# Shaping a nanobody against a flavin reductase like domain-containing protein

A histidine stood out at this binding site, its ring able both to form hydrogen bonds and to lie flat against other side chains. It belonged to a flavin reductase like domain-containing protein from Rhodocyclales, and the binder was a 114-residue nanobody. All structures and binding effects described here were computed, not measured at the bench.

Target sequence, possibly one domain of the protein: MLSQTDFIGCSSLYECEVEAIAEHEHVPMSVAVVIGENLLTTQDGVLCLHKMVIEDIEHAIESHDHDKALRFAETYKFVSERHPLKPGSQSRH

Starting nanobody: QVQLQESGGGLVQAGGSLRLSCAASGSISSFDLMGWYRQAPGKQREFVAISILGLILYAGSVKGRFTISRDNAKNTVYLQMNSLEPEDTAVYYCNVGNRRGIYWGQGTQVTVSA

Modelled complex:
Amino acid sequence: MLSQTDFIGCSSLYECEVEAIAEHEHVPMSVAVVIGENLLTTQDGVLCLHKMVIEDIEHAIESHDHDKALRFAETYKFVSERHPLKPGSQSRH
Amino acid sequence: QVQLQESGGGLVQAGGSLRLSCAASGSISSFDLMGWYRQAPGKQREFVAISILGLILYAGSVKGRFTISRDNAKNTVYLQMNSLEPEDTAVYYCNVGNRRGIYWGQGTQVTVSA
């Protein structure tokens, strides 16, 4: 059985990104790594990762958990730098 | 430390507009989080709008009607409230923070009459 260190050590995912996925999906870190690796294979998956982290921030804000909100906001800056969205993703209106 | 000065609240008729301001003073030159919450009578304090590390988020009930903005040079966050409805009546609280702490204003009353 692969260890959690092996999964994280062999991926382009940082622990903070995996934590955001685990929080969003309510799954163990080892499952979140697999989800994240799969997401990073497509542009739709990268967009989904961004949405997951944003939703984690929103839930923390709604729950008045400002420490968690700041932690996930820092994670989102990191996600945006490492896995940027392609141009034209913003909705017109 | 951090001192918060809220202003801009008051009484307005439905359909009207108000602009809330919250100026932060002290030794901190920037905040990672600046935003607004509100508490209506008999309800829990709820999120309204927030600017957090460059990300802007709104509660669904105010999206499209309220706009948050900030002036980093003045350490001031604003809430432009348009198309106000009686259900927007609440005490509005400024909220600012960074890694060192979270700070709340004393609140400003907004009352929207039918």

Residues are numbered sequentially along each chain, not by an antibody scheme.

That histidine, H66, lay in a largely helical site. At the start, the nanobody's Y37 and N95 hydrogen-bonded to it, while L33, I102 and W104 rested against it. Nearby, the binder's F47 and I50 covered the target's I61, and its I52 and L53 spanned the target's A69, L70, A73 and E74. Each step mutated the running best, initially this design, and was compared with it.

## Step 1: L33P

L33P, in CDR1, scored far below the starting design. The leucine had rested on the target's H66, and the variant had no reliable docking position. Proline shortens the side chain and restricts the backbone, either of which could have been responsible.

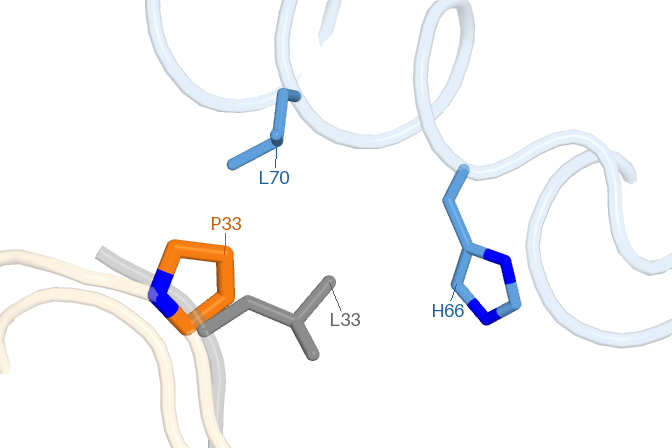
L33P near the target's H66 and L70, with the variant overlaid on the earlier pose; in close-ups the old side chain is gray, the new one orange and target residues blue. Only one of the repeated predictions is pictured each time, with dashes for its possible hydrogen bonds; the description keeps to bonds found in a majority of the models.

## Step 2: L57S

With L57S in CDR2, predicted affinity was much lower. The leucine had only grazed the target's I54, I57, E58 and I61, yet the serine variant could not be placed with confidence. Even loose hydrophobic cover over these isoleucines may have mattered.

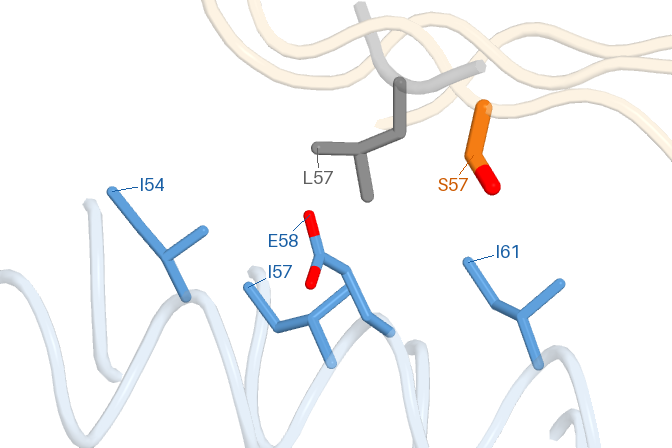
L57S beside the target's I54, I57, E58 and I61.

## Step 3: D32N

The CDR1 mutation D32N also scored far below the running best. It removed a charge while preserving shape, and left the binding pose uncertain. The aspartate had merely brushed the target's L70, so the contacts did not explain the loss.

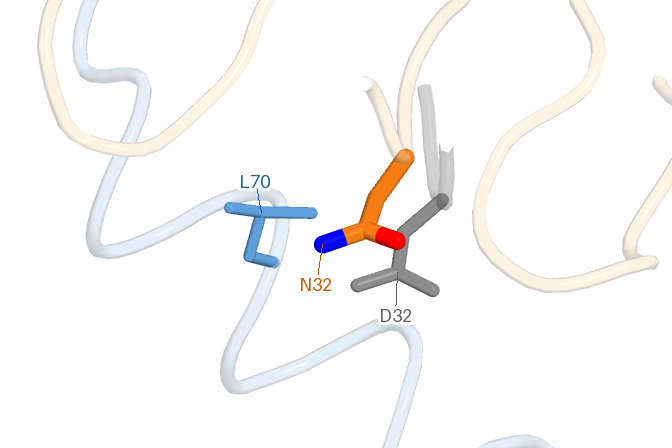
D32N near the target's L70.

## Step 4: I50T, I52R and N95Q

I50T and I52R in CDR2, with N95Q in CDR3, gave a much lower predicted affinity and no dependable pose. The isoleucines had covered the target's I61, A69, L70 and A73, and N95 had hydrogen-bonded to its H66. Polar replacements plausibly suited that nonpolar surface poorly, but the effects could not be separated.

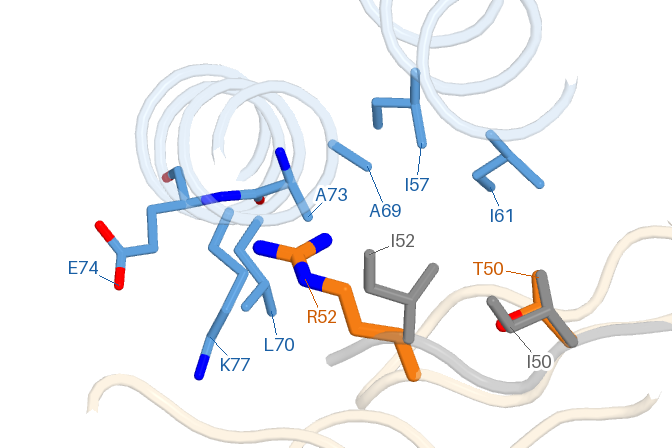
I52R and I50T overlaid on the earlier pose, near the target's I57, I61, A69, L70 and A73.

## Step 5: L57N

L57N landed far below the starting design. Asparagine is closer to leucine in size than serine is, but again no convincing complex emerged. Two polar replacements had now fared alike, suggesting that the patch around the target's I54, I57 and I61 preferred a hydrophobic neighbor.

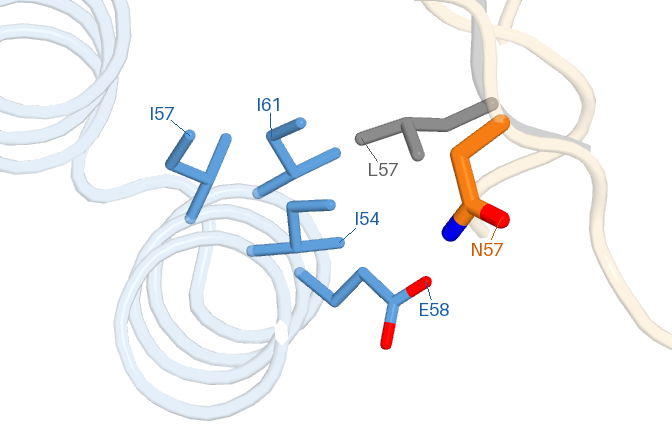
L57N overlaid on the earlier pose, beside the target's I54, I57, E58 and I61.

## Step 6: I102N

Predicted affinity was higher with I102N in CDR3. The isoleucine had simply leaned on the target's H66, whereas asparagine kept that contact and added a hydrogen bond. An amide probably suited this partly polar spot better than a hydrocarbon. This variant became the running best.

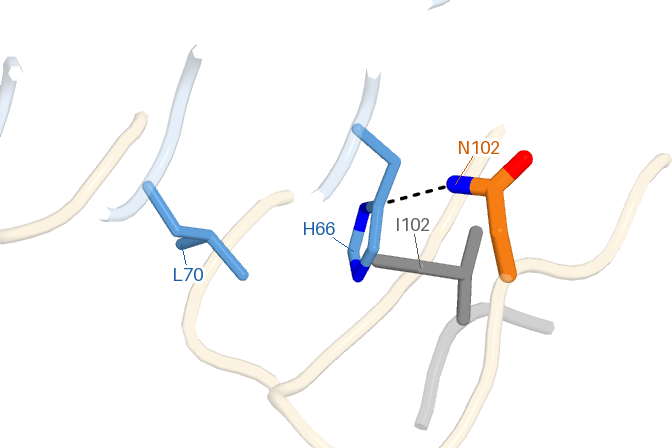
I102N next to the target's H66 and L70.

## Step 7: D32T, L53W and R99K

Together, D32T, L53W and R99K, one in each CDR, scored above the running best. The nanobody shifted on the target. Where D32 had skimmed L70, T32 sat against the target's A73, E74 and K77 and hydrogen-bonded to E74. L53 had touched L70, A73 and E74, while the larger W53 lay on K77 and E81, whose side-chain stems can support an aromatic ring. R99's salt bridge to E74 gave way to packing and a backbone hydrogen bond from K99.

Elsewhere, the binder's L33 gained the target's L70 and A73, its I52 left A69 and L70, and its Y37 traded packing on H64 for H66. No single mutation could be credited, and all three were carried forward alongside I102N.

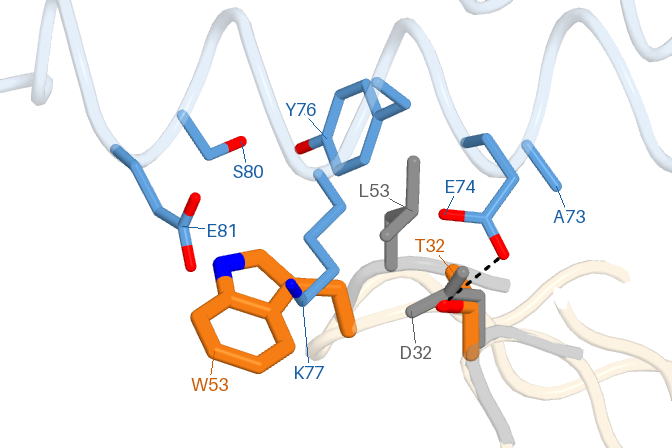
L53W and D32T near the target's A73, E74, K77 and E81, with the old binder overlaid on the new pose.

## Step 8: G54W, K99N and N102T

G54W in CDR2, combined with K99N and N102T in CDR3, scored far below the new running best. W54 reached the target's S80, where glycine had made no lasting contact, but the neighboring W53 lost E81. N99 kept the backbone hydrogen bond to the target's E74 without the packing. In the shifted pose, N102 had hydrogen-bonded to the target's D67 and H66 backbone and rested on L70; threonine retained only the L70 contact. Losing those bonds was a plausible cause, though not an isolated one.

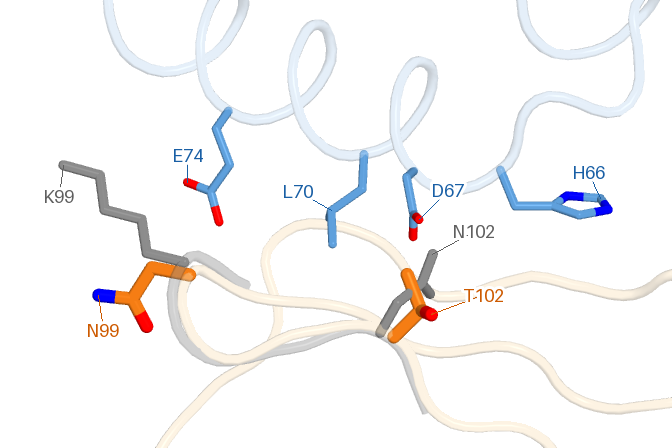
N102T and K99N near the target's H66, D67, L70 and E74.

## Step 9: N98D

N98D in CDR3 left predicted affinity about the same. Both side chains made only glancing contact with the target's L70 and E74, perhaps too little for the added charge to matter. The running best kept N98.

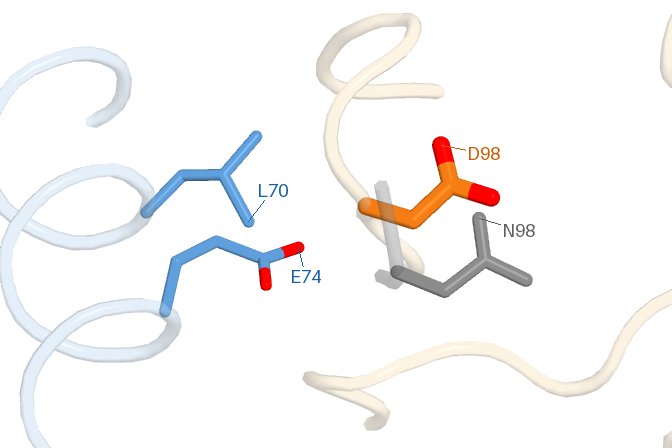
N98D near the target's L70 and E74.

## Step 10: G97Y

For G97Y, also in CDR3, predicted affinity was far lower. Glycine had hardly reached the target's L70 and E74, while tyrosine pressed on H66 and L70 and hydrogen-bonded to D67. The pose moved, however. Although the binder's L33, Y37 and W53 picked up contacts, its T32 lost the target's A73 and E74, hydrogen bond included. The bulky ring seemed to have displaced a more favorable arrangement.

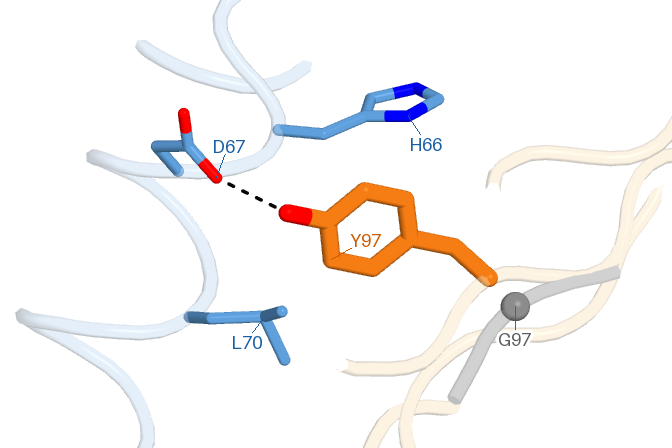
G97Y near the target's H66, D67 and L70, with the old binder overlaid on the new pose.

## Step 11: K99N

On its own, K99N scored about level with the running best, which stayed unchanged. Packing on the target's E74 disappeared, but the backbone hydrogen bond survived. Lysine's charge thus looked dispensable, and the drop in step 8 more likely involved G54W, N102T or both.

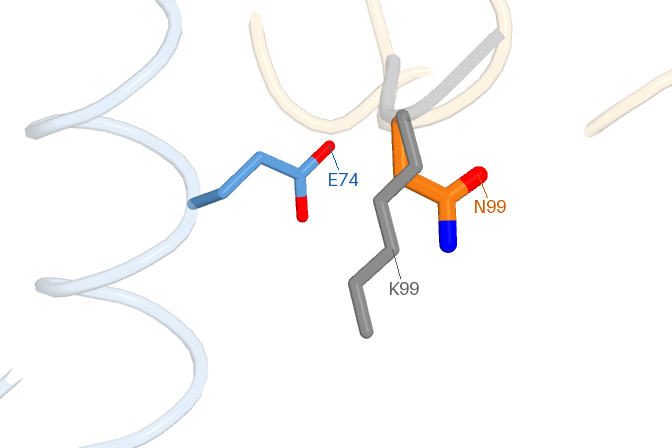
K99N beside the target's E74.

## Step 12: I52L, N98Y and K99S

Far lower predicted affinity followed I52L in CDR2 with N98Y and K99S in CDR3. I52 had fitted against the target's I57 and A73, N98 had been peripheral, and K99 had contacted E74. The variant had no trustworthy pose, so altered branching, added bulk and lost packing all remained possible causes.

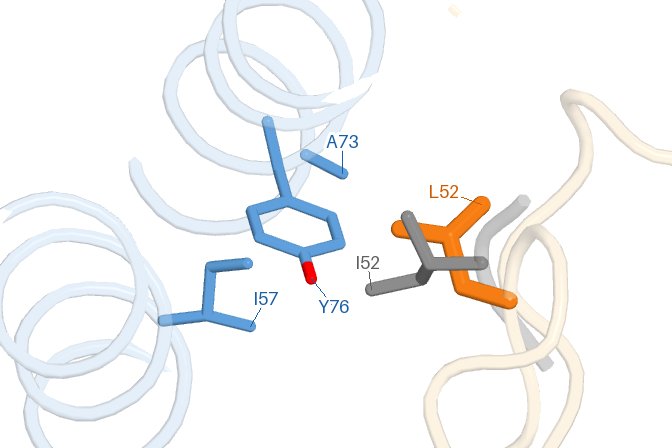
I52L near the target's I57, A73 and Y76.

## Step 13: T32E

T32E scored far below the running best. Threonine's contacts with the target's A73, E74 and K77 were replaced by a faint touch on L70. As the pose shifted, the binder's L33 lost A73, I52 lost I57 and W53 lost E81, while Y37 and N102 gained packing on the target's H64 and H66, respectively. A long acidic side chain was probably a poor substitute for a compact hydrogen-bond donor beside the acidic E74.

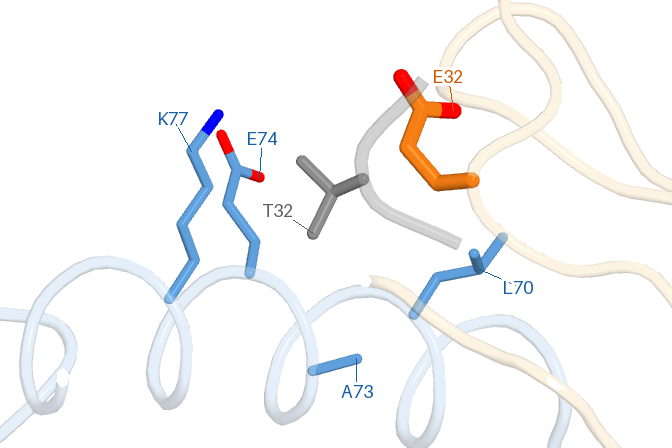
T32E near the target's L70, A73, E74 and K77.

## Step 14: T32V, I52V and I56L

T32V in CDR1, with I52V and I56L in CDR2, made predicted affinity much lower, and the pose was unresolved. Valine lacks the hydroxyl that T32 could offer the target's E74, and is shorter than the isoleucine that had touched its I57 and A73. I56 had made no persistent contact. Each swap was conservative, and none was tested alone.

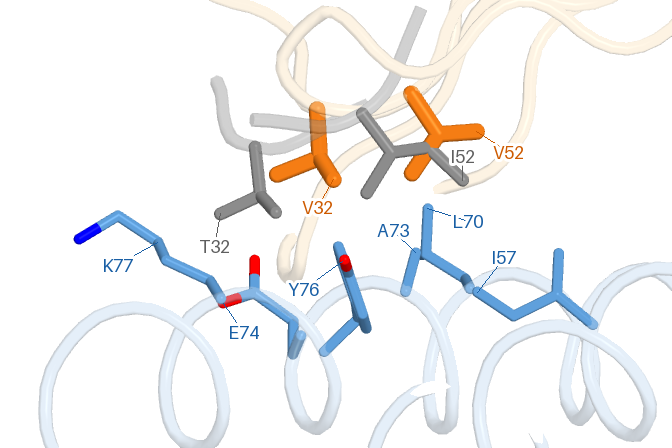
T32V and I52V near the target's I57, A73, E74 and K77.

## Step 15: L33F, W53Q and N98T

The trio L33F, W53Q and N98T, spread across the CDRs, fell far below the running best. L33 had nestled against the target's L70 and A73, W53 had covered K77 and E81, and N98 had been marginal. Crowding at 33 or loss of the ring at 53 might have contributed, but no reliable pose was available to check.

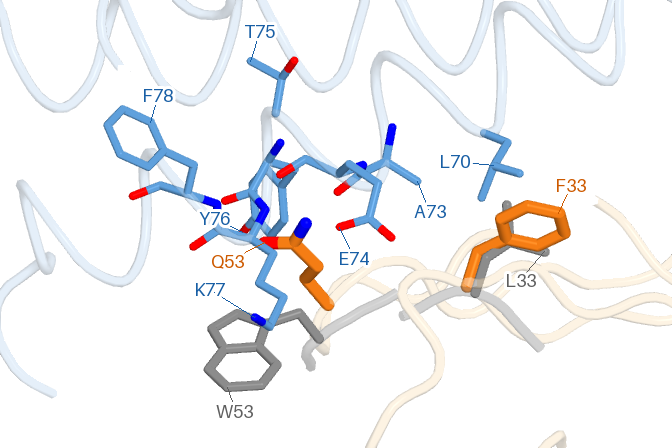
W53Q and L33F overlaid on the earlier pose, near the target's L70, A73, E74 and K77.

## Step 16: G54R

Predicted affinity was essentially unchanged by G54R in CDR2. Neither residue held a consistent contact with the target, so the position apparently had room for a flexible side chain without benefiting from it. Glycine was retained.

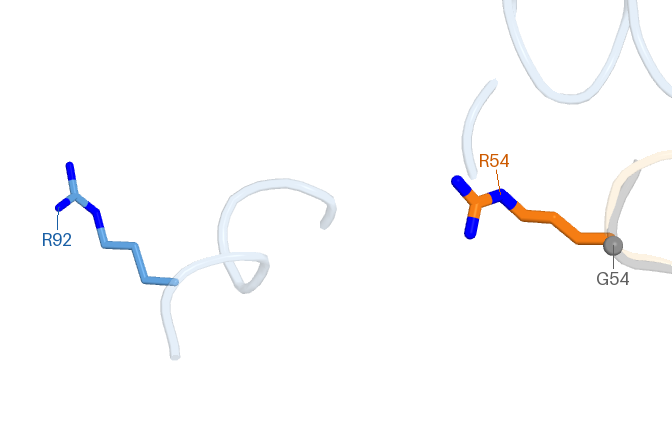
G54R with the target's R92.

## Step 17: I50F

I50F scored far below the running best. Both side chains lay against the target's I61, so the contacts offered no explanation. The rigid, larger ring may have fitted less well than isoleucine.

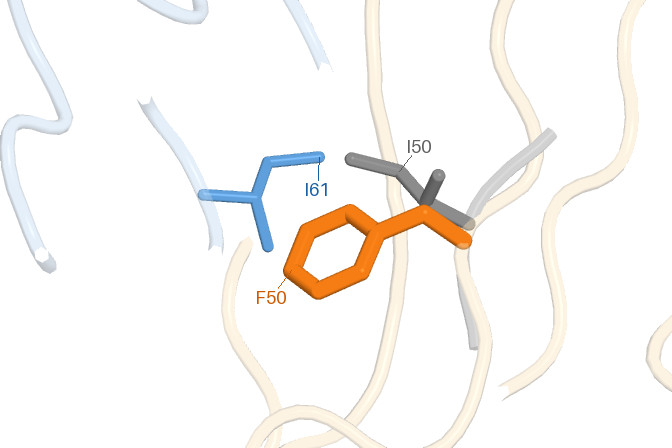
I50F against the target's I61.

## Step 18: L55S, N98I and N102H

With L55S in CDR2 and N98I and N102H in CDR3, predicted affinity was far lower, and no credible pose remained. L55 had covered the target's I54 and Y76, N102 had hydrogen-bonded to its H66 backbone and D67, and N98 had scarcely touched it. Lost hydrophobic cover or disturbed hydrogen bonds could each have contributed.

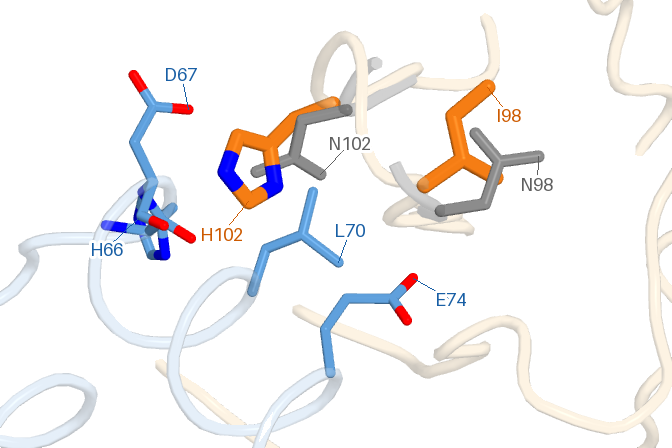
N102H and N98I overlaid on the earlier pose, near the target's H66, D67, L70 and E74.

## What the target wants from a binder

The best design came from step 7 and carried D32T, L53W, R99K and I102N. Its predicted affinity was far higher than the starting design's, and its interface was modelled with confidence.

Final nanobody: QVQLQESGGGLVQAGGSLRLSCAASGSISSFTLMGWYRQAPGKQREFVAISIWGLILYAGSVKGRFTISRDNAKNTVYLQMNSLEPEDTAVYYCNVGNKRGNYWGQGTQVTVSA

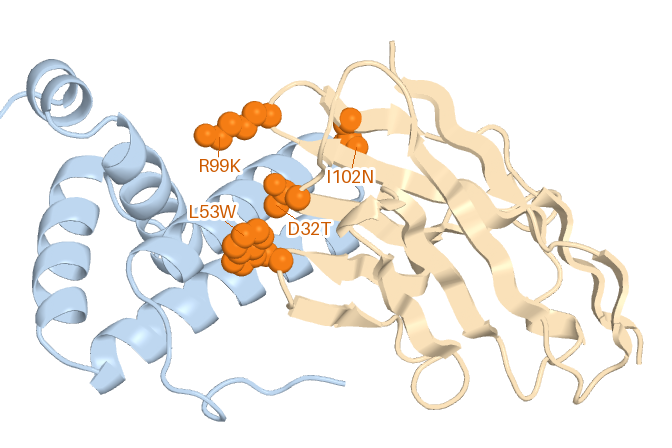
The final complex, with the target pale blue, the binder pale orange and the mutated side chains as orange spheres.

Around the target's H66 and D67, the predictions favored an amide at binder position 102, the only gain traced to a single mutation, alongside the framework aromatics Y37 and W104. Near the target's A73, E74, K77 and E81, they favored the arrangement with a small hydroxyl-bearing residue at 32 and a broad aromatic at 53, although these arrived together with R99K.

The target's nonpolar surface, including I54, I57, I61, L70, A73 and Y76, was met by the binder's F47 and its aliphatic L33, I50, I52 and L55. The predictions also favored keeping the binder's L57 hydrophobic, judging from the starting design. Positions 54, 98 and 99 each tolerated a polar or charged replacement without gain.

The predictions argued against proline at 33, asparagine or glutamate at 32, polar residues at 57, and aromatic rings at 50 or 97. Overall, they favored closely fitting hydrophobic side chains flanked by well-placed hydrogen bonds, and did not reward new contacts that displaced this arrangement.